The target is a VirK/YbjX family protein from Escherichia, and the sequence used here may be a single domain of it.

Target sequence: MADILCTPCGFDREGELMLILRFNGTDVTRLSFSFIRWQGDYVLFVGGLQGPARGESGPEIIRQATRACYGLFPRRVLCEALTVIARVCGLDTVVAVSEENHVFRQLRYFYQKRGRFVARYSECWKSVGGARRETGFYVLPVPLARKAVGDVCARKRAEYRRRNALLDSIAREIQVRTGSSVMAFGD

The binder is a 124-residue nanobody, numbered sequentially along its chain, not by an antibody scheme.

Starting design: QVQLVESGGGLVQAGGSLKVSCAASGRLSPGSLLAWFRQAPGKEREFVSGIDLFGYTKYADSVKGRFTISRDNTKNTVSLQMDSLKPEDTAVYYCAADRGLADDISSVDGYYYWGQGTQVTVSS

Folding the sequences together gives this model.
Amino acid sequence: MADILCTPCGFDREGELMLILRFNGTDVTRLSFSFIRWQGDYVLFVGGLQGPARGESGPEIIRQATRACYGLFPRRVLCEALTVIARVCGLDTVVAVSEENHVFRQLRYFYQKRGRFVARYSECWKSVGGARRETGFYVLPVPLARKAVGDVCARKRAEYRRRNALLDSIAREIQVRTGSSVMAFGD
Amino acid sequence: QVQLVESGGGLVQAGGSLKVSCAASGRLSPGSLLAWFRQAPGKEREFVSGIDLFGYTKYADSVKGRFTISRDNTKNTVSLQMDSLKPEDTAVYYCAADRGLADDISSVDGYYYWGQGTQVTVSS
Repeated sequence: MADILCTPCGFDREGELMLILRFNGTDVTRLSFSFIRWQGDYVLFVGGLQGPARGESGPEIIRQATRACYGLFPRRVLCEALTVIARVCGLDTVVAVSEENHVFRQLRYFYQKRGRFVARYSECWKSVGGARRETGFYVLPVPLARKAVGDVCARKRAEYRRRNALLDSIAREIQVRTGSSVMAFGD
Repeated sequence: QVQLVESGGGLVQAGGSLKVSCAASGRLSPGSLLAWFRQAPGKEREFVSGIDLFGYTKYADSVKGRFTISRDNTKNTVSLQMDSLKPEDTAVYYCAADRGLADDISSVDGYYYWGQGTQVTVSS
């Protein structure tokens, strides 16, 4: 059974939040984000992405969660949830730092001190369709792109329909459960 | 739906200055790249200048030091101040914006929204 939990990070009173994907009670992936005001508008800022807690069977739990999500990686599922949250809040811009982001050095250093950075952020942001800007941050699509089922080979269409149904159910749960910190999806 | 409308084009003498502006009629995402491209008769549309969300700017080599791009996110506008104009700068100038998906600020292929263009003519 896979769940998404939205919770304060516990160390940032200015409203840093964390999305947590749990599978069978175990945290598989965590995504840290904040609302940042920039030139009179708000931007969702992704500062951290972490895998399973140390001492867990990390690669195996990720593989099991991915299978339960019809081949969607946990990070892809959390990024979907984040873009839905952005839209519910009336925001259309989600940015993420990379390990190479010179403009946001203070934010990158801040998240690194708290143990939240993973060395492969750029690959993650690219995998969800993020567009890299010249100074090293990524702009994520809102909403995230989906491959049209008609463009998928016939052999895989049923899997892609199940993926899209899962993502749609996550979006509905977020839209209905304003203020809720837990969502359930899949088996 | 976003519509981009350029203004400020015209005829100017070589060595003169001109400012072109672009306003969006819909909401552009703060994350959008904004750029100016230009197209002279018989040539391909070429990158002139671009600017990102946090103010990083890029210029074509042919205009560096003469042109200045600026954006105002609260007004959804981008402007191009063109100084020391040369006859070679004669072109239709196009405002462009991406949908947050472009990887390369200077690549025409990354921009989704385009204005109709404004003519800039620099006479000898």

The site on the target spans several strands and their neighbouring loops. It mixes hydrophobic residues (W38, V43, V95, F104, F137, V139) with polar and charged ones (D41, D92, T93, R133, E134). Every structure and binding effect here is computed, not measured. Each mutant carries one change to the incumbent, the best design so far, and is compared with it.

Problem. The binder's L33, in CDR1, rests against the target's R133. How does L33→V affect recognition of the target?

Solution. Predicted recognition suffers, and the mutant cannot be placed reliably on the target. Valine is shorter than leucine and may fail to reach the hydrocarbon stem of the arginine.

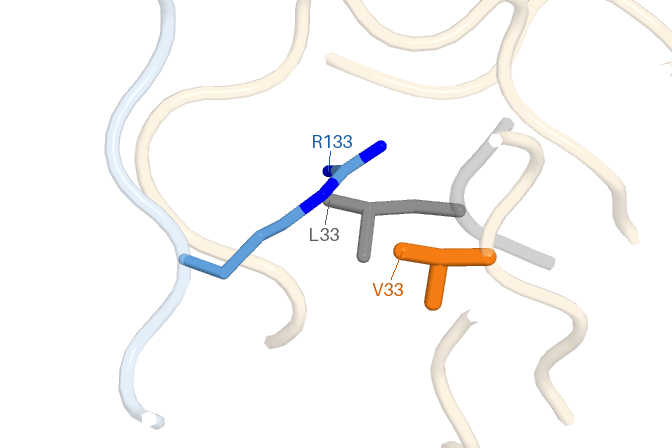
L33→V beside target R133, with the old side chain in gray, the new one in orange and the target in blue. The close-ups each come from a single predicted structure, whose polar contacts are dashed; the text follows the consensus of the predictions, so the two can differ.

Problem. The binder's F54, in CDR2, sits against the target's W38, F104 and F137. Is F54→E likely to strengthen binding?

Solution. No, it is predicted to weaken it, and no dependable binding mode emerges. A carboxylate gives up water at a high cost, and these aromatic neighbours probably offer little in return.

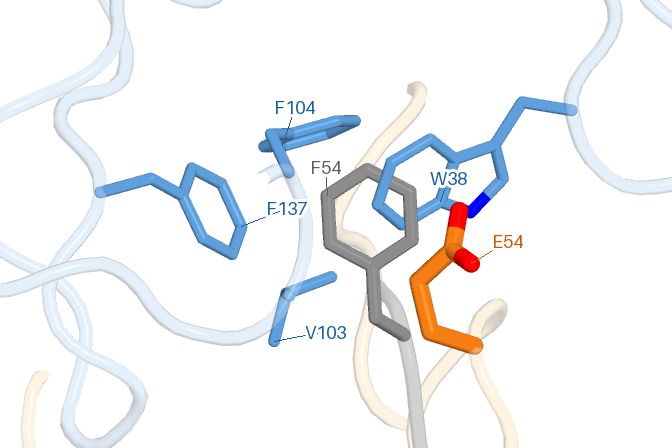
F54→E with target W38, V103, F104 and F137.

Problem. The binder's G100, in CDR3, only grazes the target's A131, R133 and V139. Would the G100→S mutant bind less well than the incumbent?

Solution. Yes, it is expected to bind less well, and its placement is uncertain. Such light contacts explain little, though the loop may need glycine's lack of bulk or its backbone freedom.

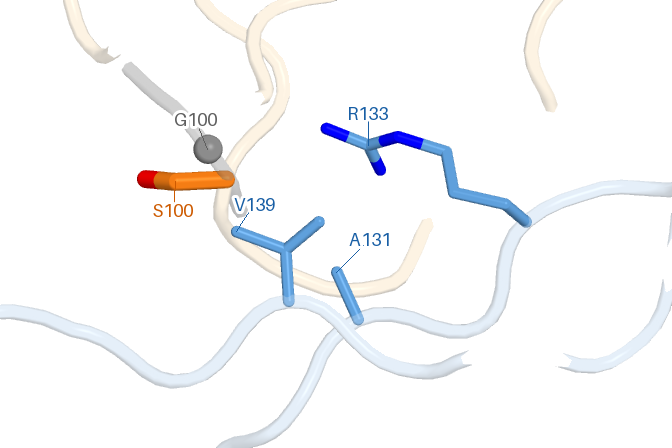
G100→S, laid onto the incumbent's pose, with target A131, R133 and V139.

Problem. The binder's S29, in CDR1, hydrogen-bonds to the target's T93. What does S29→P do to recognition?

Solution. Recognition is predicted to decline, with no clear arrangement for the complex. Proline removes the hydroxyl and restricts the backbone, which may not suit the loop as it currently stands.

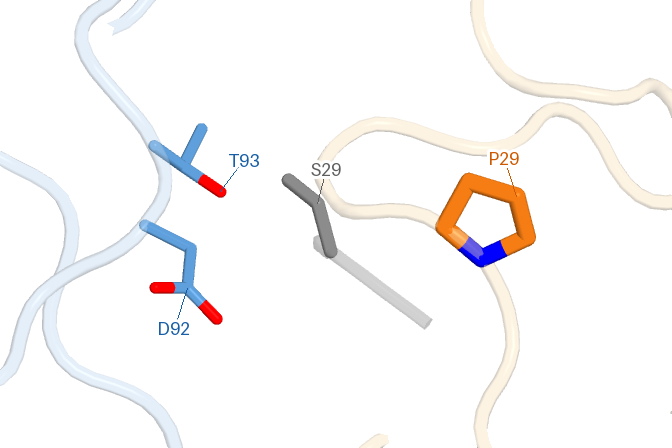
S29→P with target D92 and T93.

Problem. The binder's G31, in CDR1, makes backbone hydrogen bonds with the target's T93 and R133. Is G31→A likely to strengthen binding?

Solution. Yes, the predicted gain is large, and this mutant becomes the incumbent. A31 keeps the bond to R133, loses the one to T93, and nestles against the target's V139. Elsewhere, the binder's P30 reaches the target's V43, and the binder's D52 leaves F137 to lie against R133 in a salt bridge. The binder's L53 loses its backbone bond to W38, and its I105 parts from E134. The added methyl plausibly fills a small hydrophobic gap and steadies the loop, and the new charge pair may help too.

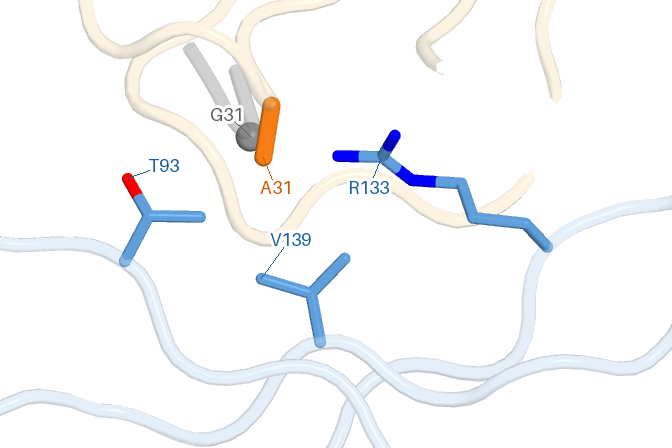
G31→A with target T93, R133 and V139.

Problem. The binder's L33 leans on the target's R133. Would the L33→D mutant bind less well than the incumbent?

Solution. Yes, far less well by prediction, and it finds no convincing fit. An acid beside an arginine looks attractive, but the binder's D52 and D98 already pair with R133. Taken with the valine result, this suggests that the position needs leucine's nonpolar reach.

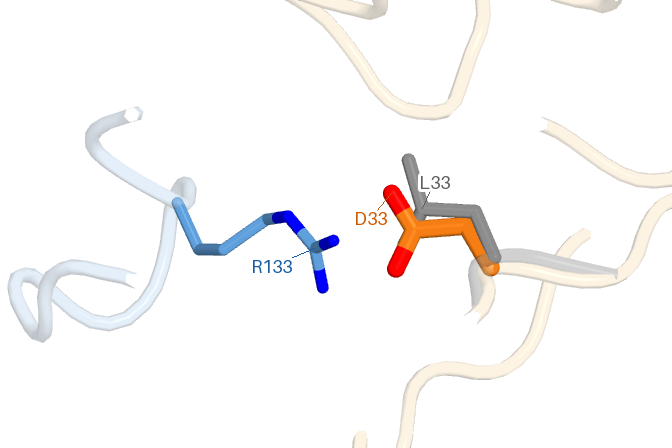
L33→D, laid onto the incumbent's pose, with target R133.

Problem. The binder's P30, in CDR1, lies against the target's D41 and V43. What effect does P30→V have on recognition?

Solution. Predicted recognition improves, and the new incumbent carries both V30 and A31. V30 keeps the contact with D41, drops V43, and adds a backbone hydrogen bond to the target's D92. The binder's A31 now touches T93 and regains the backbone bond to it, while the binder's R27 loses its salt bridge to D92. Unlike proline, valine has a backbone NH, and opening the ring probably lets the loop align better with the target.

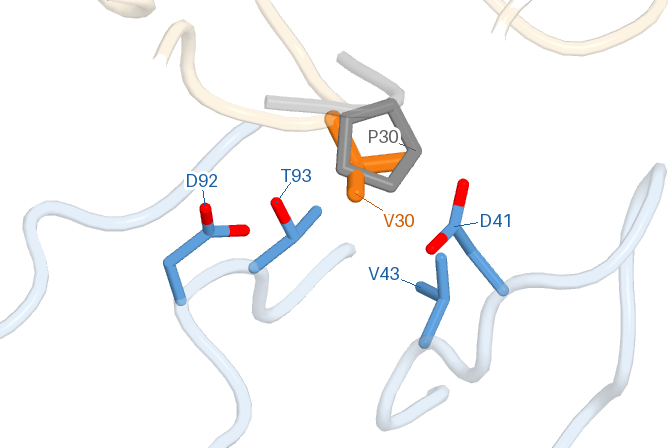
P30→V with target D41, V43, D92 and T93.

Problem. The binder's A31 fits against the target's T93 and V139, with backbone hydrogen bonds to T93 and R133. Is A31→D likely to strengthen binding?

Solution. No, it is predicted to weaken it greatly, leaving no trustworthy model of the complex. A space that suits a methyl is probably too tight and too nonpolar for a carboxylate, even with R133 nearby.

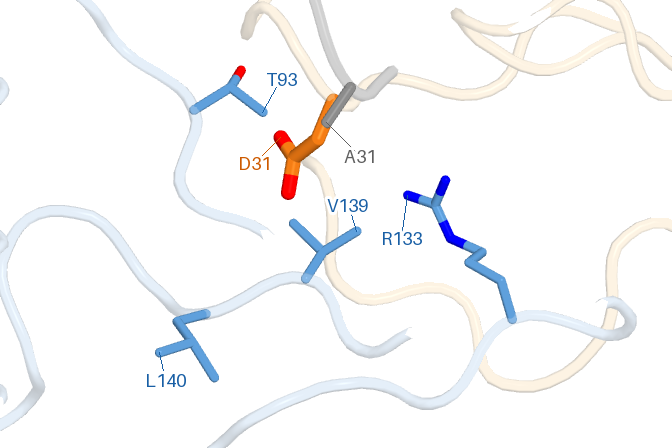
A31→D, laid onto the incumbent's pose, with target T93, R133, V139 and L140.

Problem. The binder's V30 touches the target's D41 and makes a backbone hydrogen bond with D92. Would the V30→I mutant bind less well than the incumbent?

Solution. Yes, its modelled binding is weaker. I30 contacts D41, V43 and T93, but the bond to D92 disappears. So do the backbone bond from the binder's A31 to T93 and the close contact of its K58 with E134. The extra carbon seems to buy side-chain contact at the expense of backbone alignment.

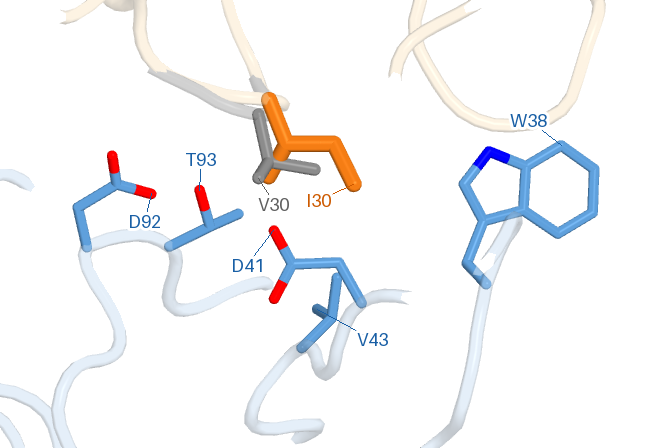
V30→I with target W38, D41, V43, D92 and T93.

Problem. The binder's S29 still hydrogen-bonds to the target's T93. How does S29→N affect recognition?

Solution. Predicted recognition suffers badly, and where the mutant would sit is unclear. Asparagine can also form hydrogen bonds, so polarity alone is not enough. Its larger side chain may fit poorly here or favor another loop shape.

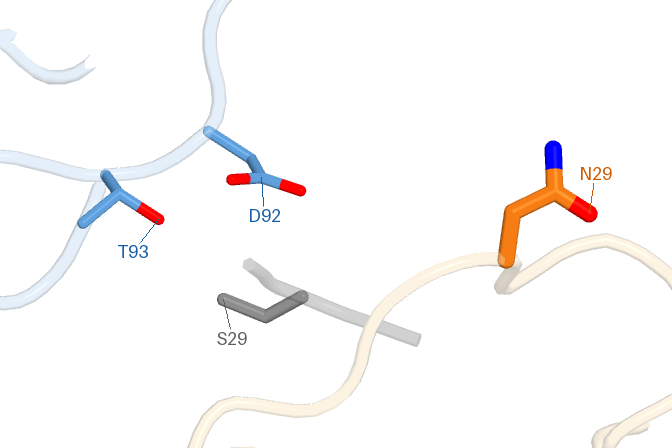
S29→N, laid onto the incumbent's pose, with target D92 and T93.

Problem. The binder's Y56, in CDR2, covers the target's E134 and T135 and hydrogen-bonds to E134. Is Y56→R likely to strengthen binding?

Solution. No, binding is expected to be much weaker, and no credible docking results. Arginine could in principle pair with E134, but the binder's K58 already does. Tyrosine's flat ring and hydroxyl probably serve this loop better than another flexible positive side chain.

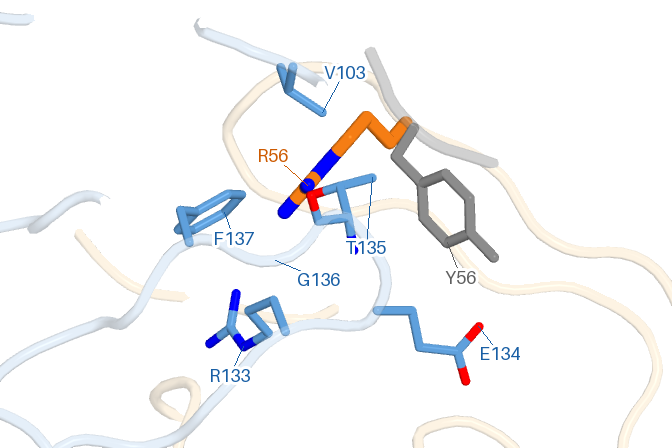
Y56→R, laid onto the incumbent's pose, with target V103, R133, E134, T135, G136 and F137.

Problem. The binder's S29, hydrogen-bonded to the target's T93, is now followed by V30 and A31. In this setting, would the S29→P mutant bind less well than the incumbent?

Solution. No, it is predicted to bind better, and P29 joins V30 and A31 in the incumbent. P29 gives up the hydrogen bond and merely brushes D92 and T93, while the binder's V30 gains contact with the target's V43. The benefit probably comes from shaping the loop. The same change lost when P30 and G31 followed it, so its value depends on its neighbours, though which one matters is not isolated.

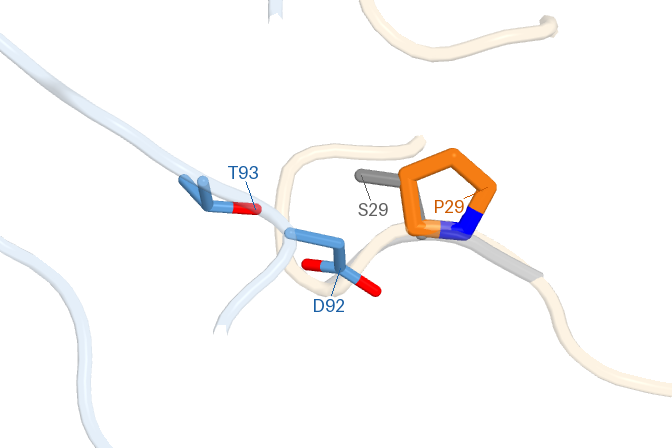
S29→P with target D92 and T93.

Problem. The binder's D52, in CDR2, lies along the target's R133 and forms a salt bridge with it. What does D52→E do to recognition?

Solution. Recognition is predicted to worsen. E52 still touches R133 but loses the salt bridge, instead contacting the target's E134 and hydrogen-bonding to its backbone. The binder's I105 gains contact with E134, while its Y56 loses a hydrogen bond and its K58 a close contact there. The charge is unchanged, so the longer side chain probably overshoots its partner and disturbs its neighbours.

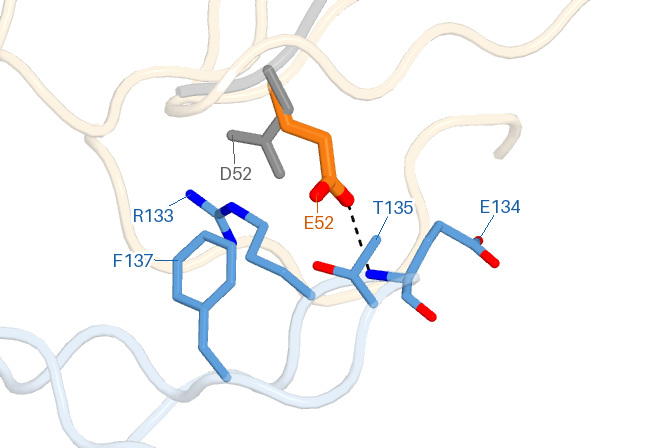
D52→E with target R133, E134, T135 and F137.

Problem. The binder's F54 is surrounded by the target's W38, V95, F104 and F137. Is F54→M likely to strengthen binding?

Solution. No, predicted binding falls sharply. M54 still meets the aromatic residues and trades V95 for V103. However, the binder's D52 loses its contact and salt bridge with R133, and its Y56 loses the hydrogen bond to E134. Since both glutamate and methionine fall short, the rigid ring probably matters, filling the patch and positioning the rest of CDR2.

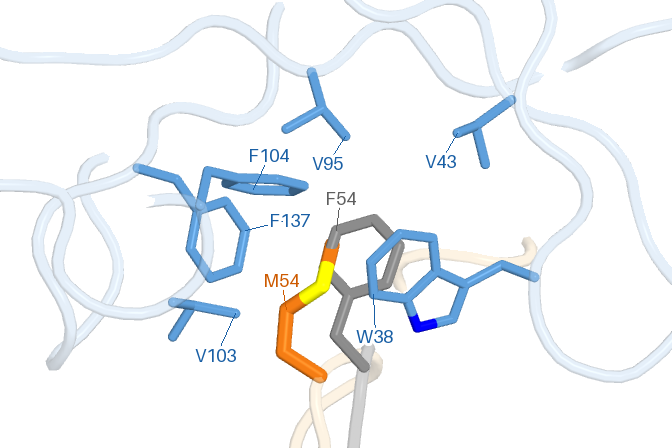
F54→M with target W38, V43, V95, V103, F104 and F137.

Problem. The binder's A31 sits against the target's T93 and V139, and its backbone bonds to T93 and R133. Would the A31→P mutant bind less well than the incumbent?

Solution. Yes, it is predicted to bind much less well, with no well-defined position on the target. Proline is nonpolar, but it lacks a backbone NH and adds a ring, which likely disrupts both the hydrogen bonding and the close fit.

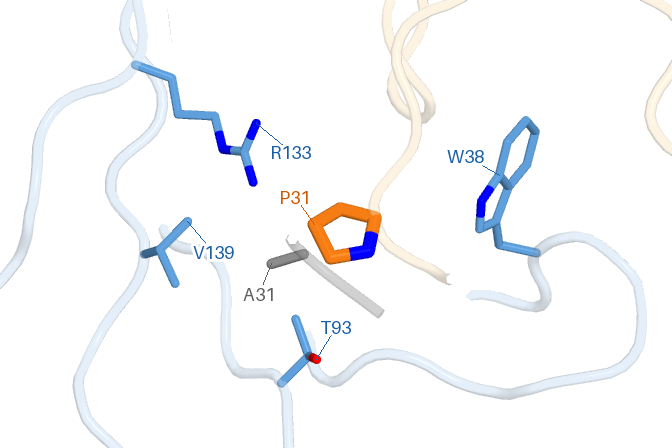
A31→P with target W38, T93, R133 and V139.

Problem. The binder's P29 makes only glancing contact with the target's D92 and T93. How does P29→D affect recognition?

Solution. Predicted recognition drops steeply, and the modelled complex is unreliable. Aspartate releases the backbone constraint and brings a negative charge near D92, and either could be responsible.

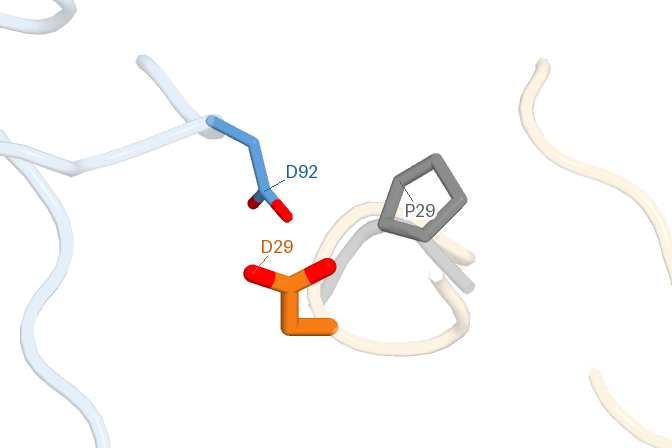
P29→D, laid onto the incumbent's pose, with target D92.

Problem. The binder's L53, in CDR2, rests on the target's W38 and F137. Is L53→R likely to strengthen binding?

Solution. No, a large loss is predicted. R53 reaches the target's D41, forms a salt bridge with it, and makes a backbone hydrogen bond to W38, but leucine's snug contact with the aromatic rings is gone. The binder's D52 also loses its contact and salt bridge with R133, and its A31 no longer nestles against T93. The new charge pair apparently cannot repay these losses.

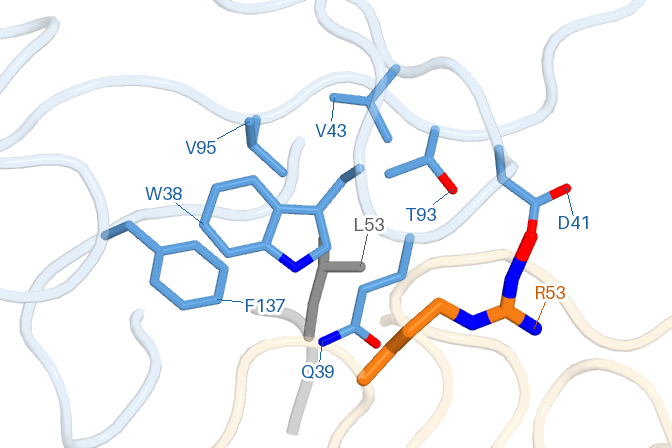
L53→R with target W38, Q39, D41, V43, T93, V95 and F137.

Problem. The binder's P29 skims the target's D92 and T93. Would the P29→T mutant bind less well than the incumbent?

Solution. Yes, far less well in the prediction, and its placement is doubtful. Threonine is neutral, so charge repulsion cannot explain every loss at this position. Losing proline's hold on the backbone is a plausible common cause, although the contacts do not settle it.

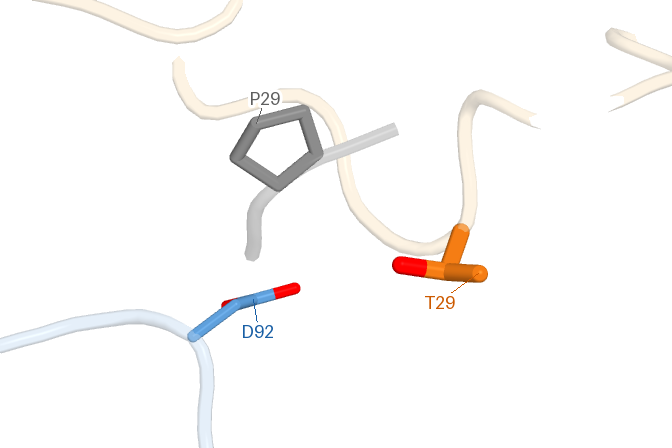
P29→T, laid onto the incumbent's pose, with target D92.

The best design overall carries G31→A, P30→V and S29→P, all in CDR1. It is predicted to bind far better than the starting design, and its interface is modelled with confidence.

Final design: QVQLVESGGGLVQAGGSLKVSCAASGRLPVASLLAWFRQAPGKEREFVSGIDLFGYTKYADSVKGRFTISRDNTKNTVSLQMDSLKPEDTAVYYCAADRGLADDISSVDGYYYWGQGTQVTVSS

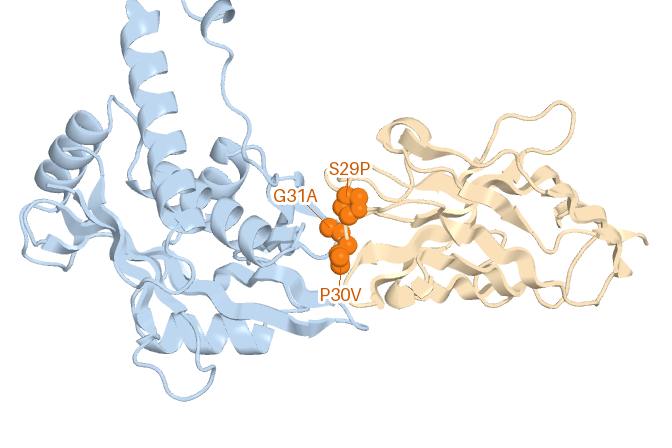
The final complex, with the target in pale blue, the binder in pale orange and the side chains that differ from the start as orange spheres.

The predictions favor a binder whose CDR1 backbone lies close enough to hydrogen-bond with the target's D92, T93 and R133. Binder position 31 does best with alanine's small methyl against V139, and position 30 with valine against D41 and V43. Proline is favored at 29 once those two are in place, apparently for shape more than contact.

On the target's hydrophobic patch, the predictions favor leucine at binder position 53 against W38 and F137, and phenylalanine at 54 among W38, V95, F104 and F137. The target's R133 is a hub, met by the binder's L33, the acids D52 and D98, and the backbone of G100 and A102. Leucine is preferred at 33, the shorter acid at 52 and glycine at 100. The target's E134 is served by the binder's Y56 and K58, with tyrosine preferred over arginine at 56.

The predictions argue against replacing nonpolar or aromatic contacts with charges, even when an opposite charge is nearby. They also disfavor proline at 31, asparagine, aspartate or threonine at 29, and similar-looking substitutions that alter reach or shape at 30, 33, 52 and 54.